# Side-chain swaps in a nanobody against SUSD2

The target is human Sushi domain-containing protein 2 (SUSD2).

Target sequence: RLASAFGDPHFVTFDGTNFTFNGRGEYVLLEAALTDLRVQARAQPGTMSNGTETRGTGLTAVAVQEGNSDVVEVRLANRTGGLEVLLNQEVLSFTEQSWMDLKGMFLSVAAGDRVSIMLASGAGLEVSVQGPFLSVSVLLPEKFLTHTHGLLGTLNNDPTDDFTLHSGRVLPPGTSPQELFLFGANWTVHNASSL

Starting nanobody, numbered sequentially: EVQLVESGGGLVQPGGSLRLSCAASGFTFSSWAMSWVRQAPGKGLEWIGRIYSGGSTSYNPSLKSLVTISRDNSKNTLYLQMNSLRAEDTATYYCAKGRWTFTSGTLEYTFDYWGQGTTVTVSS

Every structure and every change in binding here is a computed prediction, unconfirmed by measurement.

## 1. W32Y/R50V

Is it fair to say that W32Y/R50V outperforms the starting nanobody?

Result: Yes, it is predicted to bind better, and becomes the working design.

In CDR1, tyrosine 32 rests against target W99 as tryptophan did, so the smaller ring seems sufficient. Position 50, in CDR2, has no lasting target contact with either side chain. The contacts do not explain the gain, and neither swap can claim it alone.

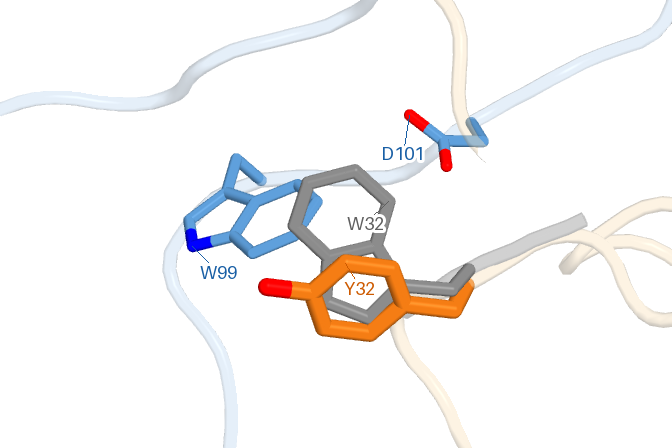
W32Y beside target W99 and D101, with the old side chain gray, the new one orange and target residues blue. Each close-up shows one of several predicted models, with close polar atoms joined by dashes; a bond that most other predictions lack is treated as absent in the text.

## 2. S53R/S58H

Does S53R/S58H damage binding?

Result: It does; predicted binding suffers greatly, and both swaps are dropped.

In the working design, S53 of CDR2 nestles against target M100 and D101, sharing a backbone hydrogen bond with the latter, while S58 only grazes target K103. The variant cannot be placed reliably, so its contacts are unknown. Arginine may be too long for a spot where the two backbones meet.

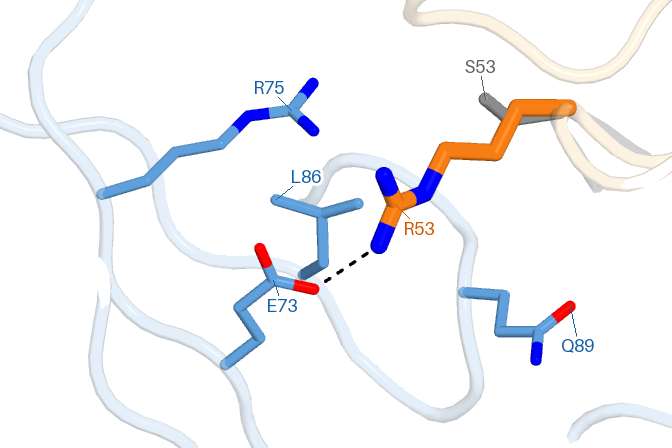
S53R, with the old binder laid onto the new pose, and target E73, R75, L86 and Q89.

## 3. S30N/A33K/W100F

Would S30N/A33K/W100F hold the target more firmly than the working design does?

Result: No, far less firmly in the model, so we keep none of it.

Binder S30's hydrogen bond to target Q97 fades to a faint touch with asparagine, though neighboring S31 picks one up. Lysine 33 leans on target D101 but lacks alanine's backbone hydrogen bond to it.

In CDR3, W100 lies against target D101 and G104 and hydrogen-bonds to the L102 backbone. Phenylalanine, whose ring has no donor, merely brushes D101. Binder L107 also loses target M105, M118 and L119. Any of these losses could contribute.

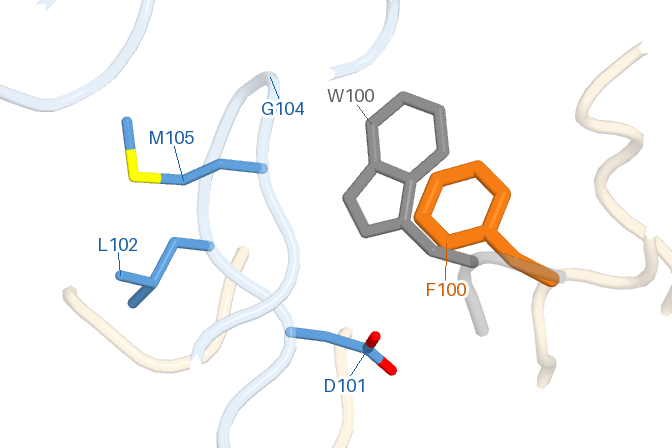
W100F with target D101, L102, G104 and M105.

## 4. T28Y/S30R/V50R

Can T28Y/S30R/V50R out-bind the working design?

Result: Yes, it is predicted to, and all three swaps carry forward.

Where T28 of CDR1 skims target E96 and Q97, tyrosine reaches both and hydrogen-bonds to E96. Arginine 30 gives up serine's bond to Q97 without finding a steady partner, and the restored R50 still has none. Binder T57 gains a backbone hydrogen bond to target K103. The new contacts plausibly outweigh the lost one, but we cannot divide the credit.

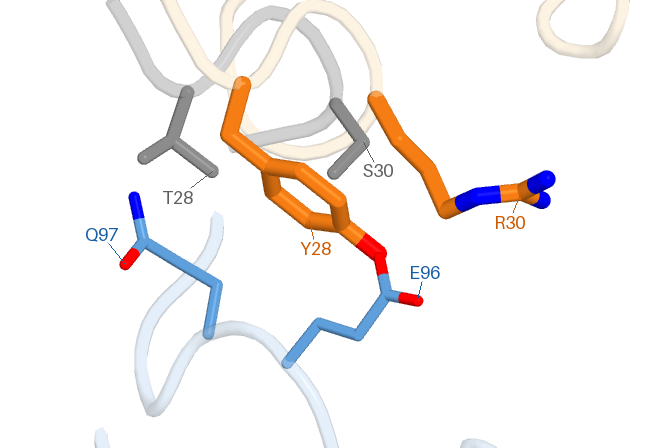
T28Y and S30R with target E96 and Q97.

## 5. G98Y

Does G98Y weaken or strengthen the association?

Result: It sharply weakens the modelled association, so glycine stays.

G98, at the base of CDR3, only just reaches target D101. With tyrosine there, no dependable bound arrangement emerges. The loop probably needs glycine's small size or backbone freedom to take its shape.

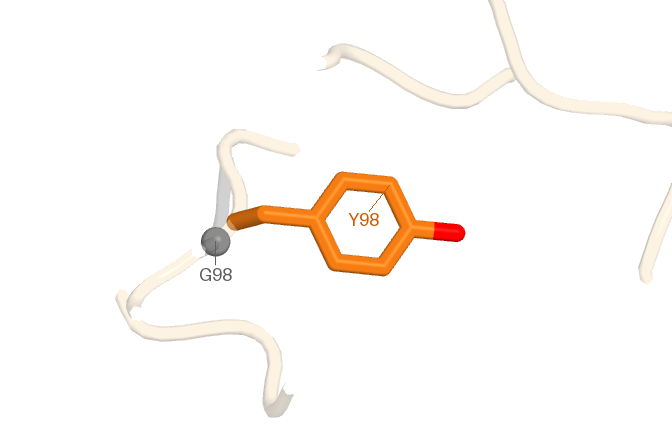
G98Y, with no target residue close enough to be drawn.

## 6. L107F

Is this binder improved by L107F?

Result: It appears not; predicted binding worsens, and we retain leucine.

L107 of CDR3 sits on a hydrophobic patch formed by target M105, M118, L119 and A120, pairing backbones with A120. Phenylalanine keeps all this and adds target F106. Binder A33 and F102 gain contacts too.

However, binder S53 loses target M100, and binder W100 loses its hydrogen bond to the M105 backbone. The bulkier ring may shift the fit at a cost that the added contacts do not repay.

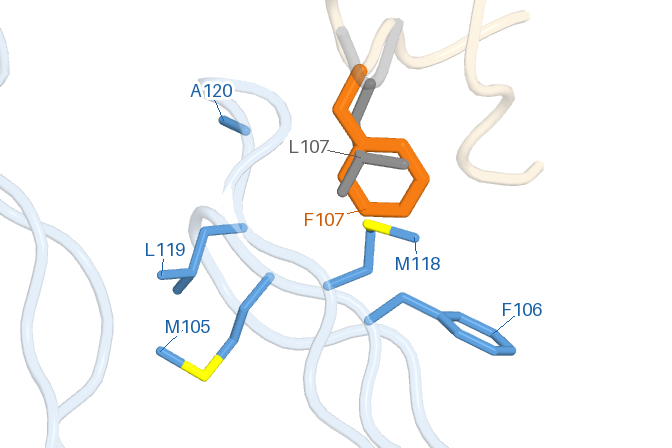
L107F with target M105, F106, M118, L119 and A120.

## 7. Y28K

Can we say that Y28K outperforms the working design?

Result: We can; computed binding improves, and lysine is adopted.

Tyrosine's hydrogen bond and close fit with target E96 and Q97 disappear, and lysine hardly reaches E96. Meanwhile, binder R30 settles against Q97. Removing the ring may give R30 room, and a positive charge may suit the acidic E96, but position 28's own contacts do not explain the gain.

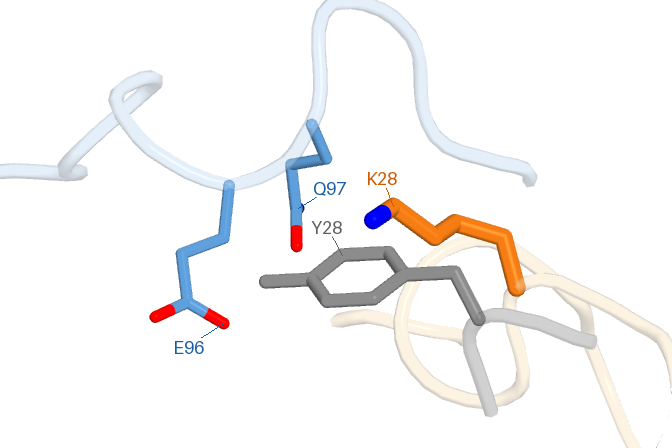
Y28K with target E96 and Q97.

## 8. W100Y/F102W/T106D

Does binding suffer with W100Y/F102W/T106D?

Result: It doesn't; predicted binding is about level, and the working design stands.

All three swaps lie in CDR3. Tyrosine 100 keeps target D101, lies against M105 and F106, and bonds to the backbones of L102 and G104 rather than L102 and M105. Tryptophan 102 extends phenylalanine's contact with target M118 to G122. Aspartate 106 turns threonine's glancing contact with target K143 into a salt bridge.

Binder A33 and Y109 also gain bonds to target D101, while binder L107 loses M105. The richer contacts bring no clear predicted benefit.

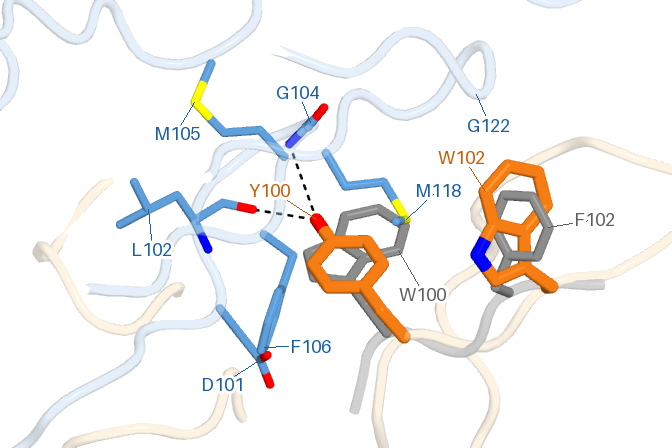
W100Y and F102W with target D101, L102, G104, M105, F106, M118 and G122.

## 9. R30K/Y32Q/F102V/G105S

Does R30K/Y32Q/F102V/G105S leave the target more firmly bound?

Result: No, less firmly by prediction, and the variant is set aside.

Lysine 30 keeps target Q97 but loses arginine's salt bridge to E96, despite having the same charge. Glutamine 32 still meets target W99, though without an aromatic ring. Valine 102 no longer reaches target M118. Serine 105 contacts target P141, where glycine skirted S121 and G122. The losses at E96 and M118 are plausible causes, though neither is isolated.

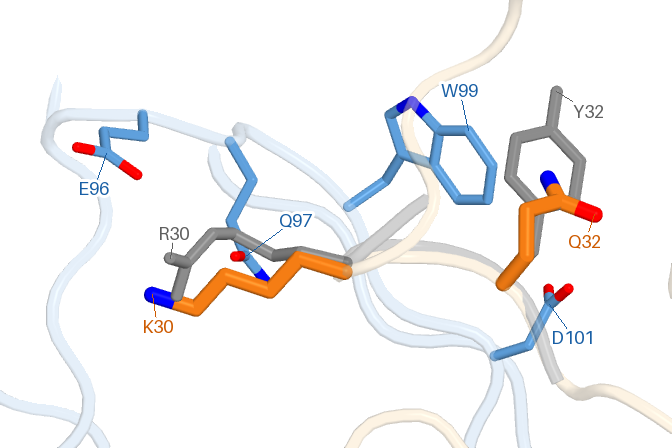
R30K and Y32Q with target E96, Q97, W99 and D101.

## 10. K28T/S58D/E108K

Can K28T/S58D/E108K beat the working design?

Result: No, the two roughly tie in predicted binding, so nothing carries forward.

Threonine 28, like lysine, makes only light contact near target E96. Aspartate 58 forms a salt bridge with target K103, which serine scarcely reached, and binder W100 gains target F106. Position 108 has no steady partner either way. The new bridge may only repay the cost of taking its charges out of water, or the swaps may offset one another.

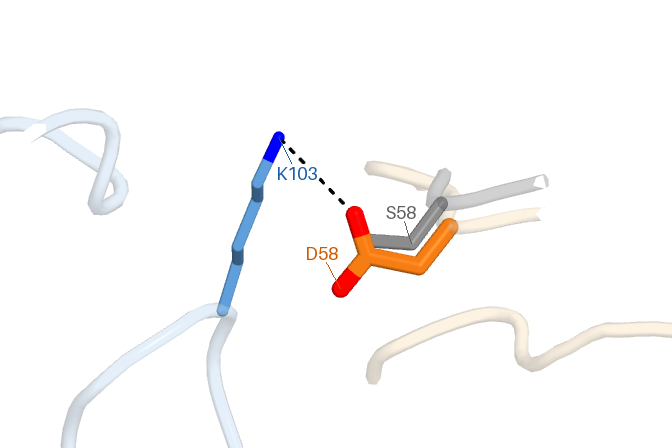
S58D with target K103.

## 11. R30H/Y32R/Y52D/W100R

Does R30H/Y32R/Y52D/W100R strengthen or weaken the complex?

Result: It is expected to weaken it severely, and is discarded.

The swaps remove the arginine paired with target E96 and three binder rings: Y32 against target W99, Y52 along target D101 to K103, and W100 against target D101 and G104. No trustworthy placement is found for the variant. Trading so much aromatic surface for charged groups likely undoes the fit, though no single swap can be blamed.

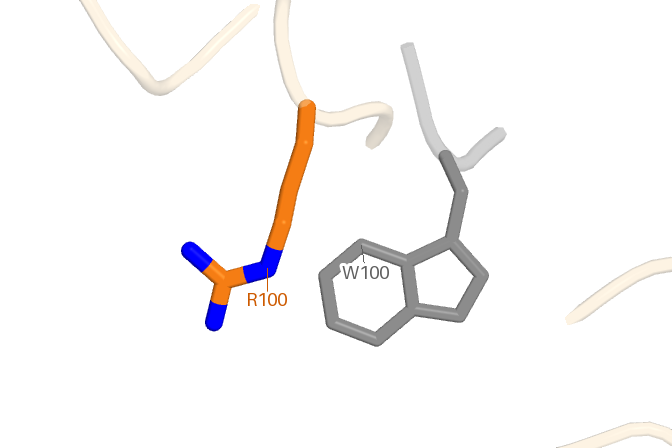
W100R, with the old binder laid onto the new pose and no target residue close enough to be drawn.

## 12. W100Y/F102W/L107I

Does W100Y/F102W/L107I make a better binder?

Result: Apparently not; modelled binding declines, and the working design is unchanged.

Binder Y100 and W102 sit much as in variant 8, minus the bond to target G104. Isoleucine 107 retains target L119 and A120 but loses both methionines, M105 and M118. Binder R30 also loses its E96 salt bridge and its Q97 contact.

Since variant 8 tolerates the same aromatic pair, suspicion falls on isoleucine, whose branch near the backbone may fit the patch poorly. That variant also carries T106D, so the comparison is imperfect.

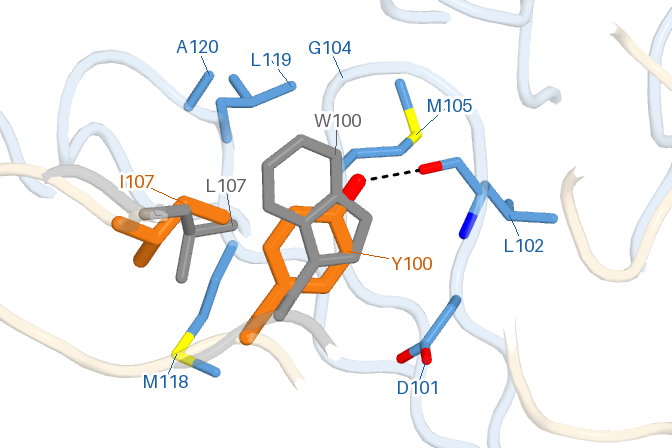
W100Y and L107I with target D101, L102, G104, M105, M118, L119 and A120.

## 13. W100Y/T101V/F102W/T103V

Is it true that W100Y/T101V/F102W/T103V outperforms the working design?

Result: Yes, by a slight predicted margin, and all four swaps are kept.

Tyrosine 100 again lies against target D101, M105 and F106 and bonds to the L102 and G104 backbones, while tryptophan 102 spans target M118 and G122. Binder S53 and Y109 gain contacts with D101, including a hydrogen bond from Y109, although L107 loses M105.

Positions 101 and 103 of the binder make no stable target contact as threonine or valine. The valines may help by shaping the loop, but the contacts do not show why this variant edges ahead when variant 8 does not.

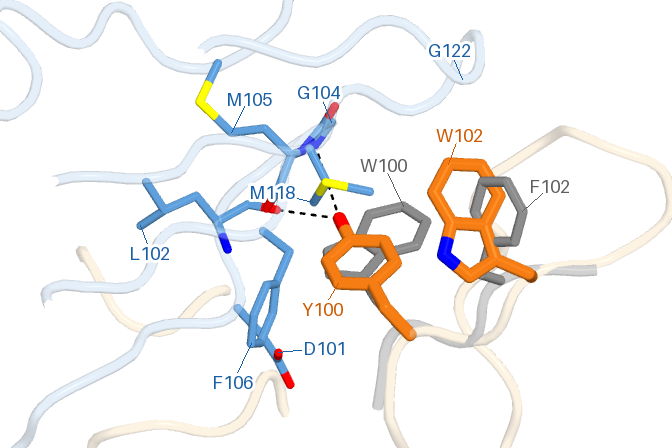
W100Y and F102W with target D101, L102, G104, M105, F106, M118 and G122.

## 14. S31V

Does S31V harm binding?

Result: It doesn't; computed binding is about the same, and serine stays.

In CDR1, valine gives up serine's hydrogen bond to the target W99 backbone, but still touches W99, adds Q97 and preserves the backbone pairing with D101. Binder K28 gains a bond to the target E96 backbone, while binder R30, Y32 and S53 lose some packing. These changes seem to balance.

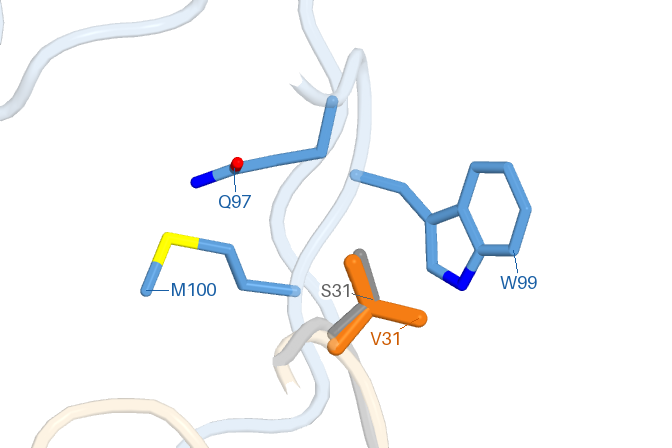
S31V with target Q97, W99 and M100.

## What SUSD2 wants from a binder

The best design is variant 13, which differs from the start by T28K/S30R/W32Y/W100Y/T101V/F102W/T103V. It is predicted to bind far better than the starting nanobody, with a confidently modelled interface.

Final sequence: EVQLVESGGGLVQPGGSLRLSCAASGFKFRSYAMSWVRQAPGKGLEWIGRIYSGGSTSYNPSLKSLVTISRDNSKNTLYLQMNSLRAEDTATYYCAKGRYVWVSGTLEYTFDYWGQGTTVTVSS

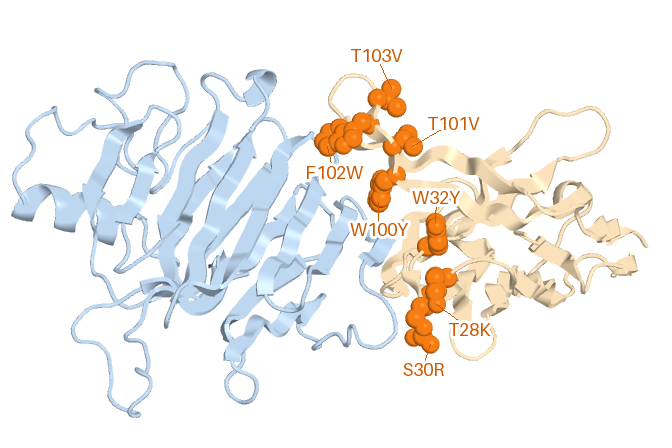
The final complex, with the target pale blue, the binder pale orange and side chains that differ from the start as orange spheres.

The predictions favor a binder built around the target strand bearing W99 to L102. Small residues at binder positions 31, 33 and 53 make backbone hydrogen bonds to target D101. Binder Y32, Y52 and Y109 lay rings along that strand, while R30 pairs with target E96 and S56 bonds to target D70.

In CDR3, they favor a ring that can donate a hydrogen bond at 100, a large aromatic at 102 against target M118, and leucine at 107 over target M118 to A120.

They argue against bulk at binder position 98 and phenylalanine at 107. Less certainly, because the swaps come in groups, they disfavor isoleucine at 107, long charged side chains at 33 and 53, and charges in place of the interface rings. Variants adding salt bridges to target K103 or K143 show no clear predicted gain.